# Mutating a nanobody against a bacterial RNA methyltransferase

Several helices and their neighboring loops form the surface that this nanobody covers on ribosomal RNA large subunit methyltransferase H from Methylobacterium nodulans.

Target sequence: MRLALVAVGRLKRGPERELVETYRERADALARGLGFSAVQVTELAESRARRAPDRCAEEGAAILDAVPPGSALVVMDEGGRPVTSLALAEQVGAWRDGGRPGLAIVIGGADGLCESVKRRADLLFAFGAATLPHGLVRVLVLEQLYRVMTILAGHPYHRGAP

Starting nanobody: EVQLVESGGGLVQPGGSLRLSCAASGFTDGLGIEAWYRQAPGKGRELVAGIFFFEHDRYADSVKGRFTISRDNAKNTLYLQMNSLRPEDTAVYYCAALIFSVDTGEFKLHWGQGTLVTVSS

Here is the predicted structure of the unmutated complex.
């Protein structure tokens, strides 16, 4: 099962970009022994349309084009639910064992995600109610993916959680 | 309740040094990130330096080689040593802590009140 993060907008050079690569590498290293094939980060261009609904629509179309058919889709959305790392690991394991060709985690741009992307979601996911610095969300998604891989592998990184 | 209290800001000449402190209280499990952010007048908040998931210090390019982040575990205090200060470093500096709840899967970001650093002659 292939693993992807599809994010709208380029993360500028700095600590957040470095951490995204660190956690991508760590997740990829564990994933290869667990029946997953690749952990890739794809950055999509922000729409230059003048109106927010038009920007969301253009970005949404680009997202759906970047997601392979049959992939499980996890959409980062403020209206979504927090999910424990154990519950997320169980779901990811179930998609792998069910023969899904991929898993894509999607982060929208500044205007959020359009309904066509959200309706396609297998899971609407949120980190909670607090506003997070823009570049931190991408780091947290990959840290959570790494944590999921550690749970599936029995690695002690997740120790202390039910 | 987690509380973060910054200190050590002030007025300093270009080329000078300051050490910021952030005292944490209200102990929690799952501390993931400890960081310094800054906000210059009329600008957005930017990440300056951080300790991420207990492993690695990271720095913004604009402060690499001049600023050092560190932690005193006995005092539960985060530090930012700022050397070779420039007028461009003038900002309100904020301590931040990101806490992860294993029971709910939520991340909570806590901010201090900020401490003003002014670099001018």
């Amino acid at each position: 099962m292939r693993l992807a993060l599809v994010a709208v907008g380029r993360l500028k050079r700095g600590p957040e970009r470095e951490l995204v690569e660190t956690y991508r590498e760590r997740a990829d290293a564990l994933a290869r022994g667990l029946g997953f094939s690749a952990v890739q980060v794809t950055e999509l261009a922000e729409s230059r349309a003048r109106r927010a609904p038009d920007r969301c629509a253009e970005e949404g179309a680009a997202i759906l084009d970047a997601v392979p058919p049959g992939s499980a889709l996890v959409v980062m959305d403020e209206g979504g639910r927090p999910v424990t790392s154990l519950a997320l690991a169980e779901q990811v394991g179930a998609w792998r064992d069910g023969g899904r060709p991929g898993l894509a985690i999607v982060i929208g741009g500044a205007d959020g995600l359009c309904e066509s992307v959200k309706r396609r979601a297998d899971l609407l996911f949120a980190f909670g109610a607090a506003t997070l610095p823009h570049g931190l969300v991408r780091v947290l998604v990959l840290e959570q993916l790494y944590r999921v891989m550690t749970i599936l592998a029995g690695h002690p990184y997740h120790r202390g959680a039910p | 309740e987690v509380q973060l209290v910054e200190s050590g800001g002030g007025l300093v000449q270009p080329g000078g040094s300051l050490r910021l402190s952030c005292a944490a209280s209200g102990f929690t499990d799952g501390l993931g990130i400890e960081a310094w952010y800054r906000q210059a007048p009329g600008k957005g908040r930017e990440l300056v330096a951080g300790i991420f998931f207990f492993e690695h210090d990271r720095y913004a390019d604009s402060v690499k080689g001049r600023f050092t982040i560190s932690r005193d575990n006995a005092k539960n205090t985060l530090y930012l040593q700022m050397n070779s200060l420039r007028p461009e470093d003038t900002a309100v500096y904020y301590c931040a802590a990101l806490i992860f709840s294993v029971d709910t899967g939520e991340f909570k970001l806590h901010w201090g009140q900020g401490t003003l650093v002014t670099v001018s002659s």

The structures and binding effects here are a prediction model's presumably sensible guesses, and none is measured. Residues are numbered sequentially along each chain, not by an antibody scheme. Each round mutates the reference, the best nanobody so far, and is compared with it.

## Round 1: F53G

F53, in the nanobody's CDR2 loop, rests against target Y23, L140 and E143. What happens when glycine replaces it?

Prediction: The variant ranks far worse, and no reliable pose emerges. Losing the ring probably leaves nonpolar surface uncovered, and glycine may also loosen the loop.

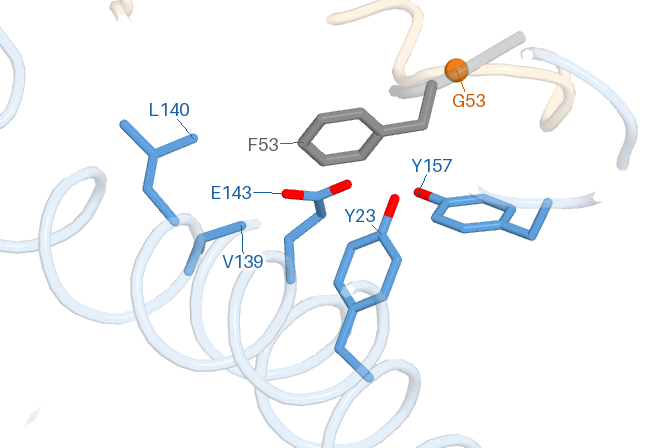
F53G beside target Y23, L140 and E143, with the old side chain gray, the new residue orange and the target's residues blue. Each close-up shows one of several predicted models, with close polar atoms joined by dashes; the text follows the consensus of the predictions, so the two can differ.

## Round 2: H56I

H56 in CDR2 hydrogen bonds to target R26. How does nonpolar isoleucine compare?

Prediction: H56I is predicted to strengthen binding and becomes the reference. I56 lies against target L19, Y23 and R26, while binder F53 gains a backbone hydrogen bond to target Y23. Covering this helix with hydrocarbon seems worth more than histidine's polar bond.

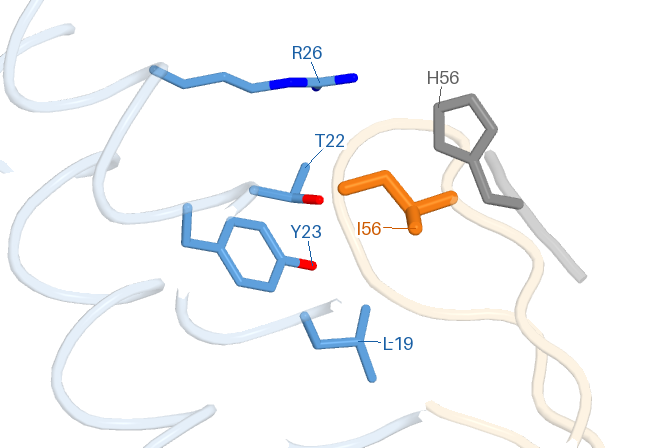
H56I with target L19, T22, Y23 and R26.

## Round 3: F54E

F54 in CDR2 nestles among target Y23, E143, Y146, R147 and Y157. Does glutamate suit this mix of rings and charges?

Prediction: It scores far below the reference, with no dependable pose. Any attraction to target R147 is probably outweighed by lost aromatic packing and repulsion from target E143.

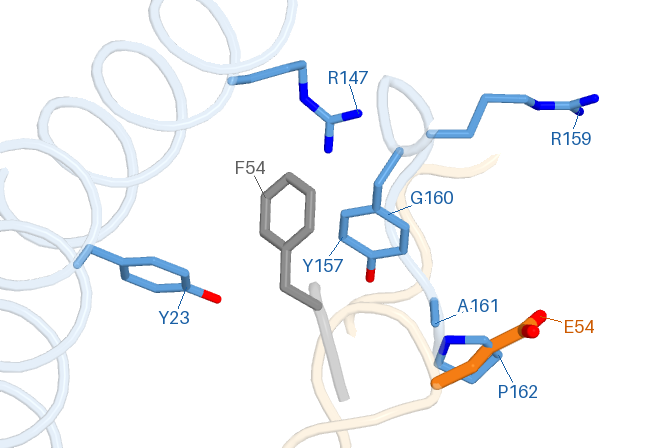
F54E laid onto the reference pose, near target Y23, R147 and Y157.

## Round 4: L98V and T104W

In CDR3, L98 contacts target L140, while T104 skims target P82, V83 and T84. What comes of shrinking one and enlarging the other?

Prediction: The pair comes out far behind. W104 reaches target M76, L88, I105, F125 and Q144 and forms a backbone hydrogen bond with target V83. However, V98 has no lasting contact, and binder F107 loses its backbone bond to target F127. The tryptophan may shift the loop, but either mutation could be responsible.

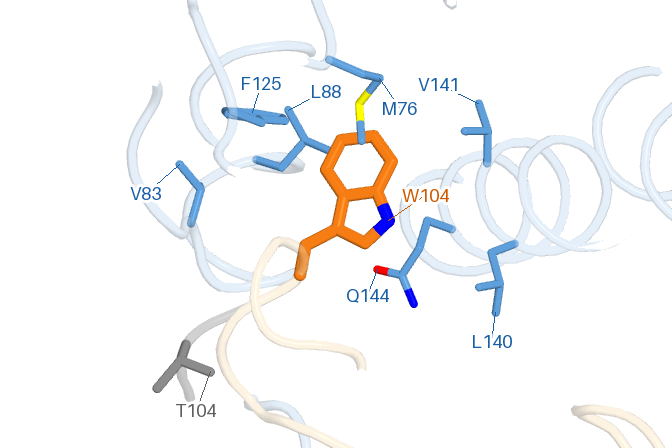
T104W among target M76, V83, L88 and F125, with the old binder laid onto the new pose.

## Round 5: E55A and F100Y

In the reference, E55 in CDR2 only brushes target P162, and F100 in CDR3 has no consistent partner. How do alanine and tyrosine, respectively, fare?

Prediction: Together they rank far worse, leaving the pose uncertain. The reference's contacts do not explain this. In the starting design, though, E55 pairs with target R26 and F100 meets target Q144 and R147, so either may matter.

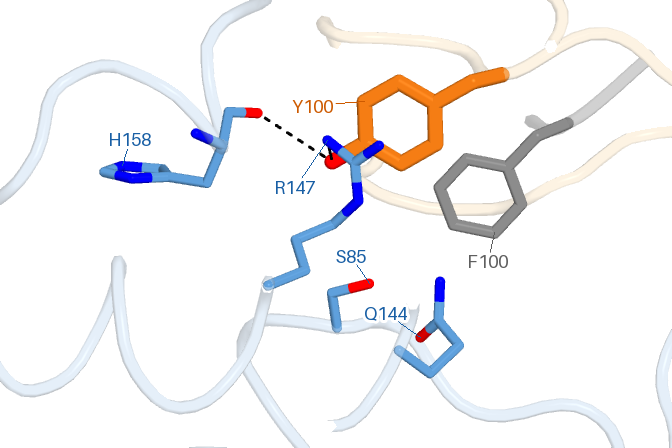
F100Y near target S85, Q144 and R147.

## Round 6: R58G

R58 in CDR2 leans on target L19 and hydrogen bonds to target T22. What if its side chain is removed?

Prediction: Binding is predicted to weaken. G58 merely grazes target P15, and binder F53 and F54 lose contacts, although binder E55 gains a salt bridge to target R26. Lost packing on target L19 or a floppier backbone could be the cause.

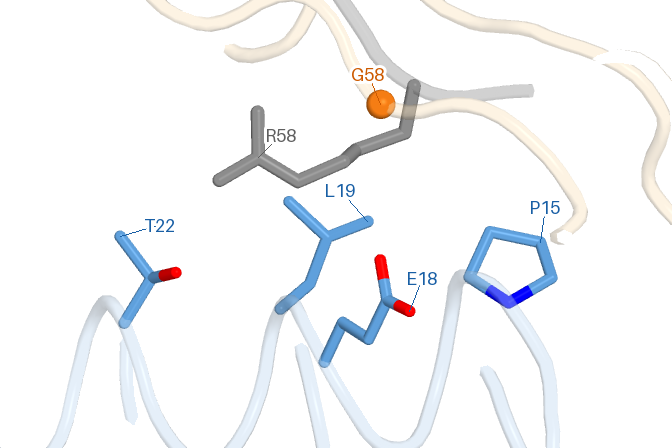
R58G with target P15, E18, L19 and T22.

## Round 7: L109D

L109 in CDR3 sits against target L132 and P133. Can aspartate, also branched but charged, take its place?

Prediction: L109D scores far below the reference and yields no trustworthy pose. A carboxylate here would likely shed water without finding a polar partner.

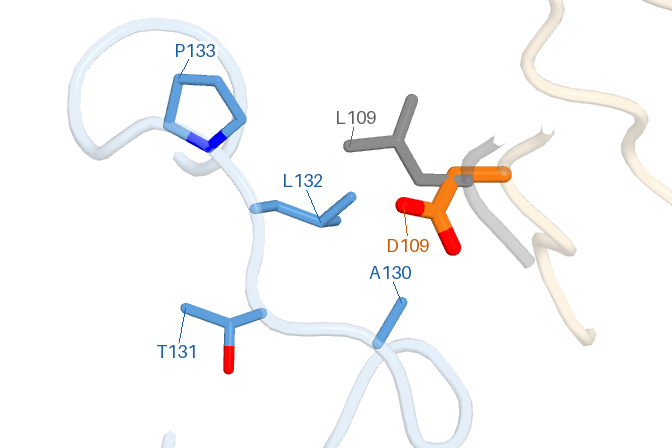
L109D beside target L132 and P133.

## Round 8: I33F

I33 in CDR1 just reaches target L140. What does a larger, aromatic side chain do?

Prediction: This variant ranks worse. F33 and binder F52 both gain contact with target L136, but binder F54 loses packing on target Y23 and E143. The ring may crowd CDR2, though the contacts give no clear cause.

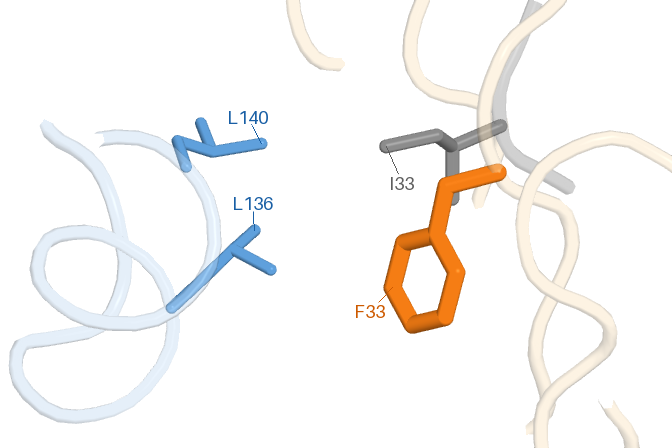
I33F near target L136 and L140.

## Round 9: R58A

Binder R58 still touches target L19 and bonds to target T22. How does alanine do here?

Prediction: R58A comes out ahead and joins H56I in the reference. A58 keeps the contact with target L19, and binder F52 picks up target L136. Binder F53 and F54 lose the same contacts as with glycine, so those losses cannot explain the difference. A methyl group plausibly preserves packing without arginine's bulk or glycine's flexibility.

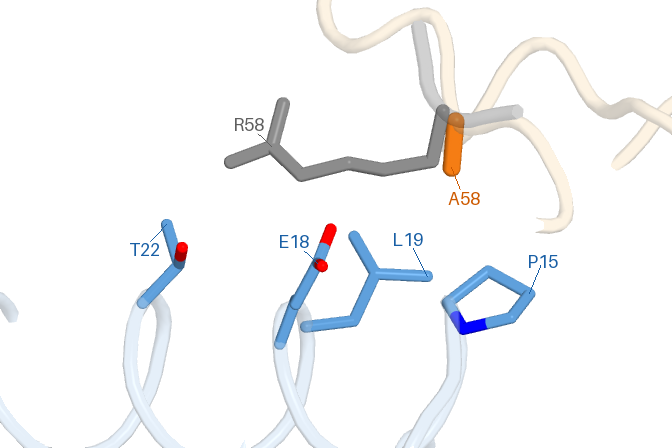
R58A with target P15, E18, L19 and T22.

## Round 10: D103E

D103 in CDR3 makes only glancing contact with target T84. Does lengthening the acid matter?

Prediction: The two rank about level, and the reference stays. E103 hardly touches target T84 either, which suggests a peripheral position.

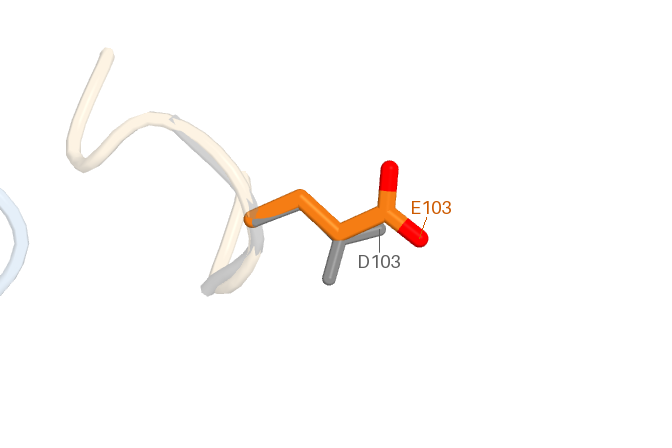
D103E, with no target residue close enough to draw.

## Round 11: E106R

E106 in CDR3 lies along target P82 and G128. What follows from reversing its charge?

Prediction: The mutation is predicted to weaken binding. R106 retains target P82, but binder Y37 and W111 both lose target P133, and CDR2 contacts rearrange. The longer, positive side chain may nudge the whole nanobody.

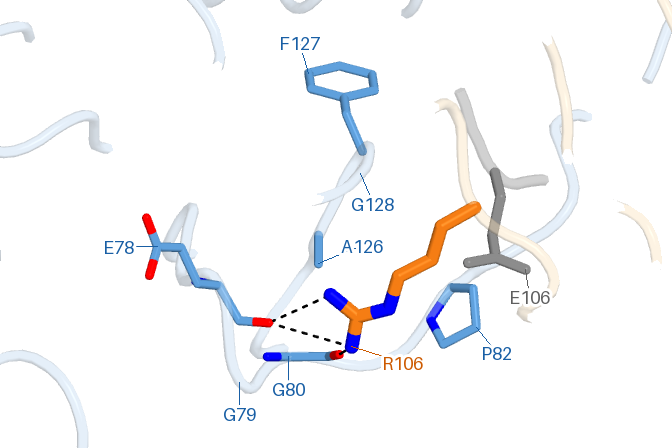
E106R near target E78, P82 and G128.

## Round 12: G105F

G105 in CDR3 passes lightly over target P82, V83, T84 and F127. What does adding a ring change?

Prediction: The result is roughly a tie, so glycine stays. F105 meets target Q144, while binder F107 loses its backbone bond to target F127 and binder F52 loses target L136 and V139. Gains and losses appear to cancel.

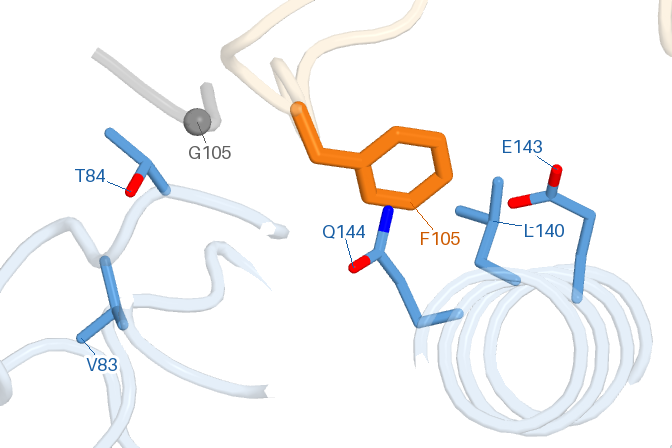
G105F with target V83, T84 and Q144.

## Round 13: L98D

Binder L98 presses on target L140. How does aspartate compare in this part of CDR3?

Prediction: It ranks far worse, and the nanobody cannot be placed with confidence. Burying a charge against leucine is probably costly. Round 4 also fits a need for leucine here, without isolating it.

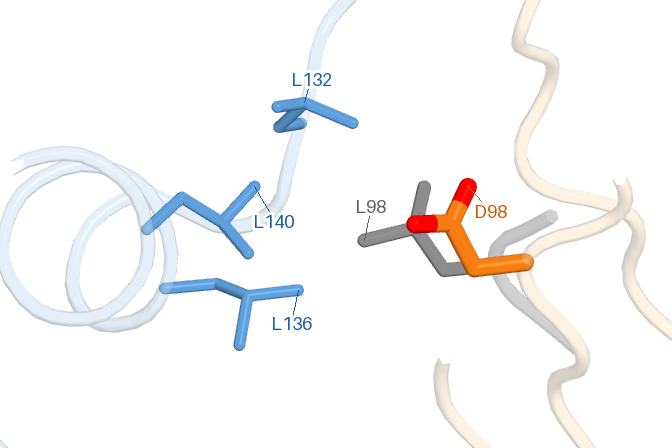
L98D laid onto the reference pose, near target L132, L136 and L140.

## Round 14: Y59A

Y59 in CDR2 has only faint contact with target P15. What if it is trimmed to alanine?

Prediction: Y59A scores below the reference. A59 skirts target P15 and E18, and binder F52 loses target L136. The tyrosine may act indirectly, by supporting the shape of CDR2.

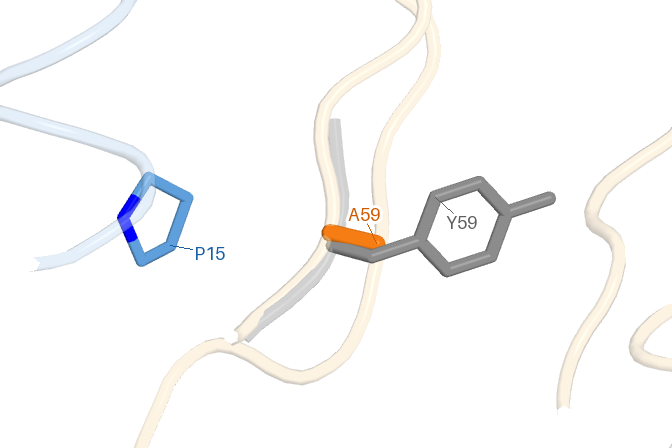
Y59A beside target P15.

## Round 15: L31E and V102L

L31 in CDR1 has no stable target contact, and V102 in CDR3 grazes target T84. What do an acid and a longer nonpolar side chain bring?

Prediction: The pair scores above the reference and replaces it. E31 forms a salt bridge with target R147, while L102 only brushes target T84 and R147. Binder F54 gains packing on target E143 and Y146, and binder E55 loses its bridge to target R26. The new charge pair is a plausible reason, but neither mutation is tested alone.

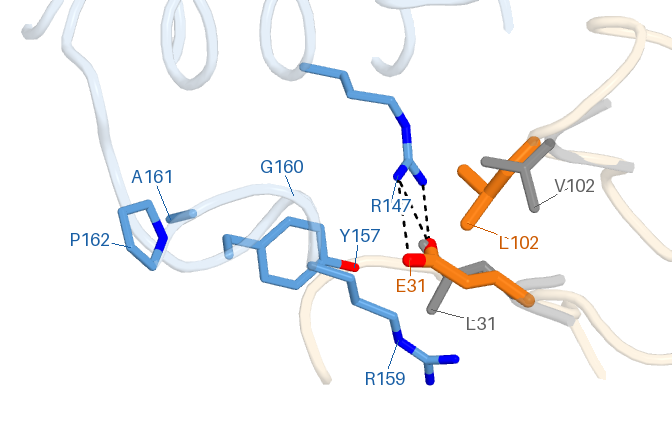
L31E and V102L near target R147, Y157 and R159.

## The resulting design

The best design carries L31E, H56I, R58A and V102L. It ranks far better than the start, and its interface is predicted with confidence.

Final sequence: EVQLVESGGGLVQPGGSLRLSCAASGFTDGEGIEAWYRQAPGKGRELVAGIFFFEIDAYADSVKGRFTISRDNAKNTLYLQMNSLRPEDTAVYYCAALIFSLDTGEFKLHWGQGTLVTVSS

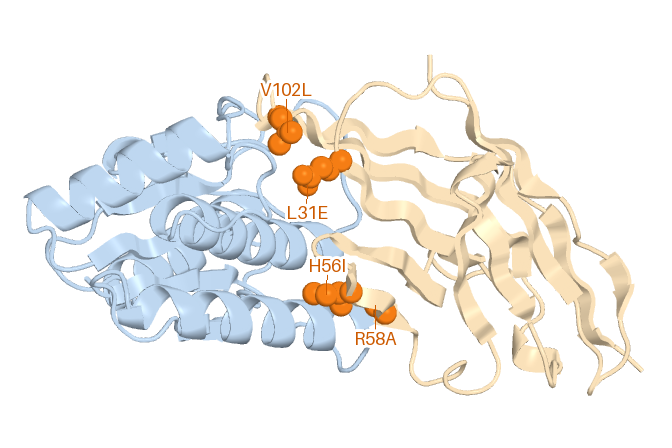
The final complex, with the target pale blue, the binder pale orange and side chains that differ from the start as orange spheres.

## What this target wants

The predictions favor a nonpolar core: aromatic rings at binder positions 53 and 54 near target Y23 and E143, and leucines at 98 and 109 against target L140, L132 and P133. Over target L19, they prefer isoleucine at binder position 56 and alanine at 58. Binder F52 and F107 also carry the modelled interface, though neither is mutated.

Around that core, the predictions favor keeping binder Y59, E106 and the E55/F100 combination, and adding E31, facing target R147, together with L102. They disfavor acids at binder positions 54, 98 and 109, glycine at 53 or 58, and phenylalanine at 33. A bigger side chain can add contacts without improving predicted binding, so each gain needs weighing against what its neighbors lose.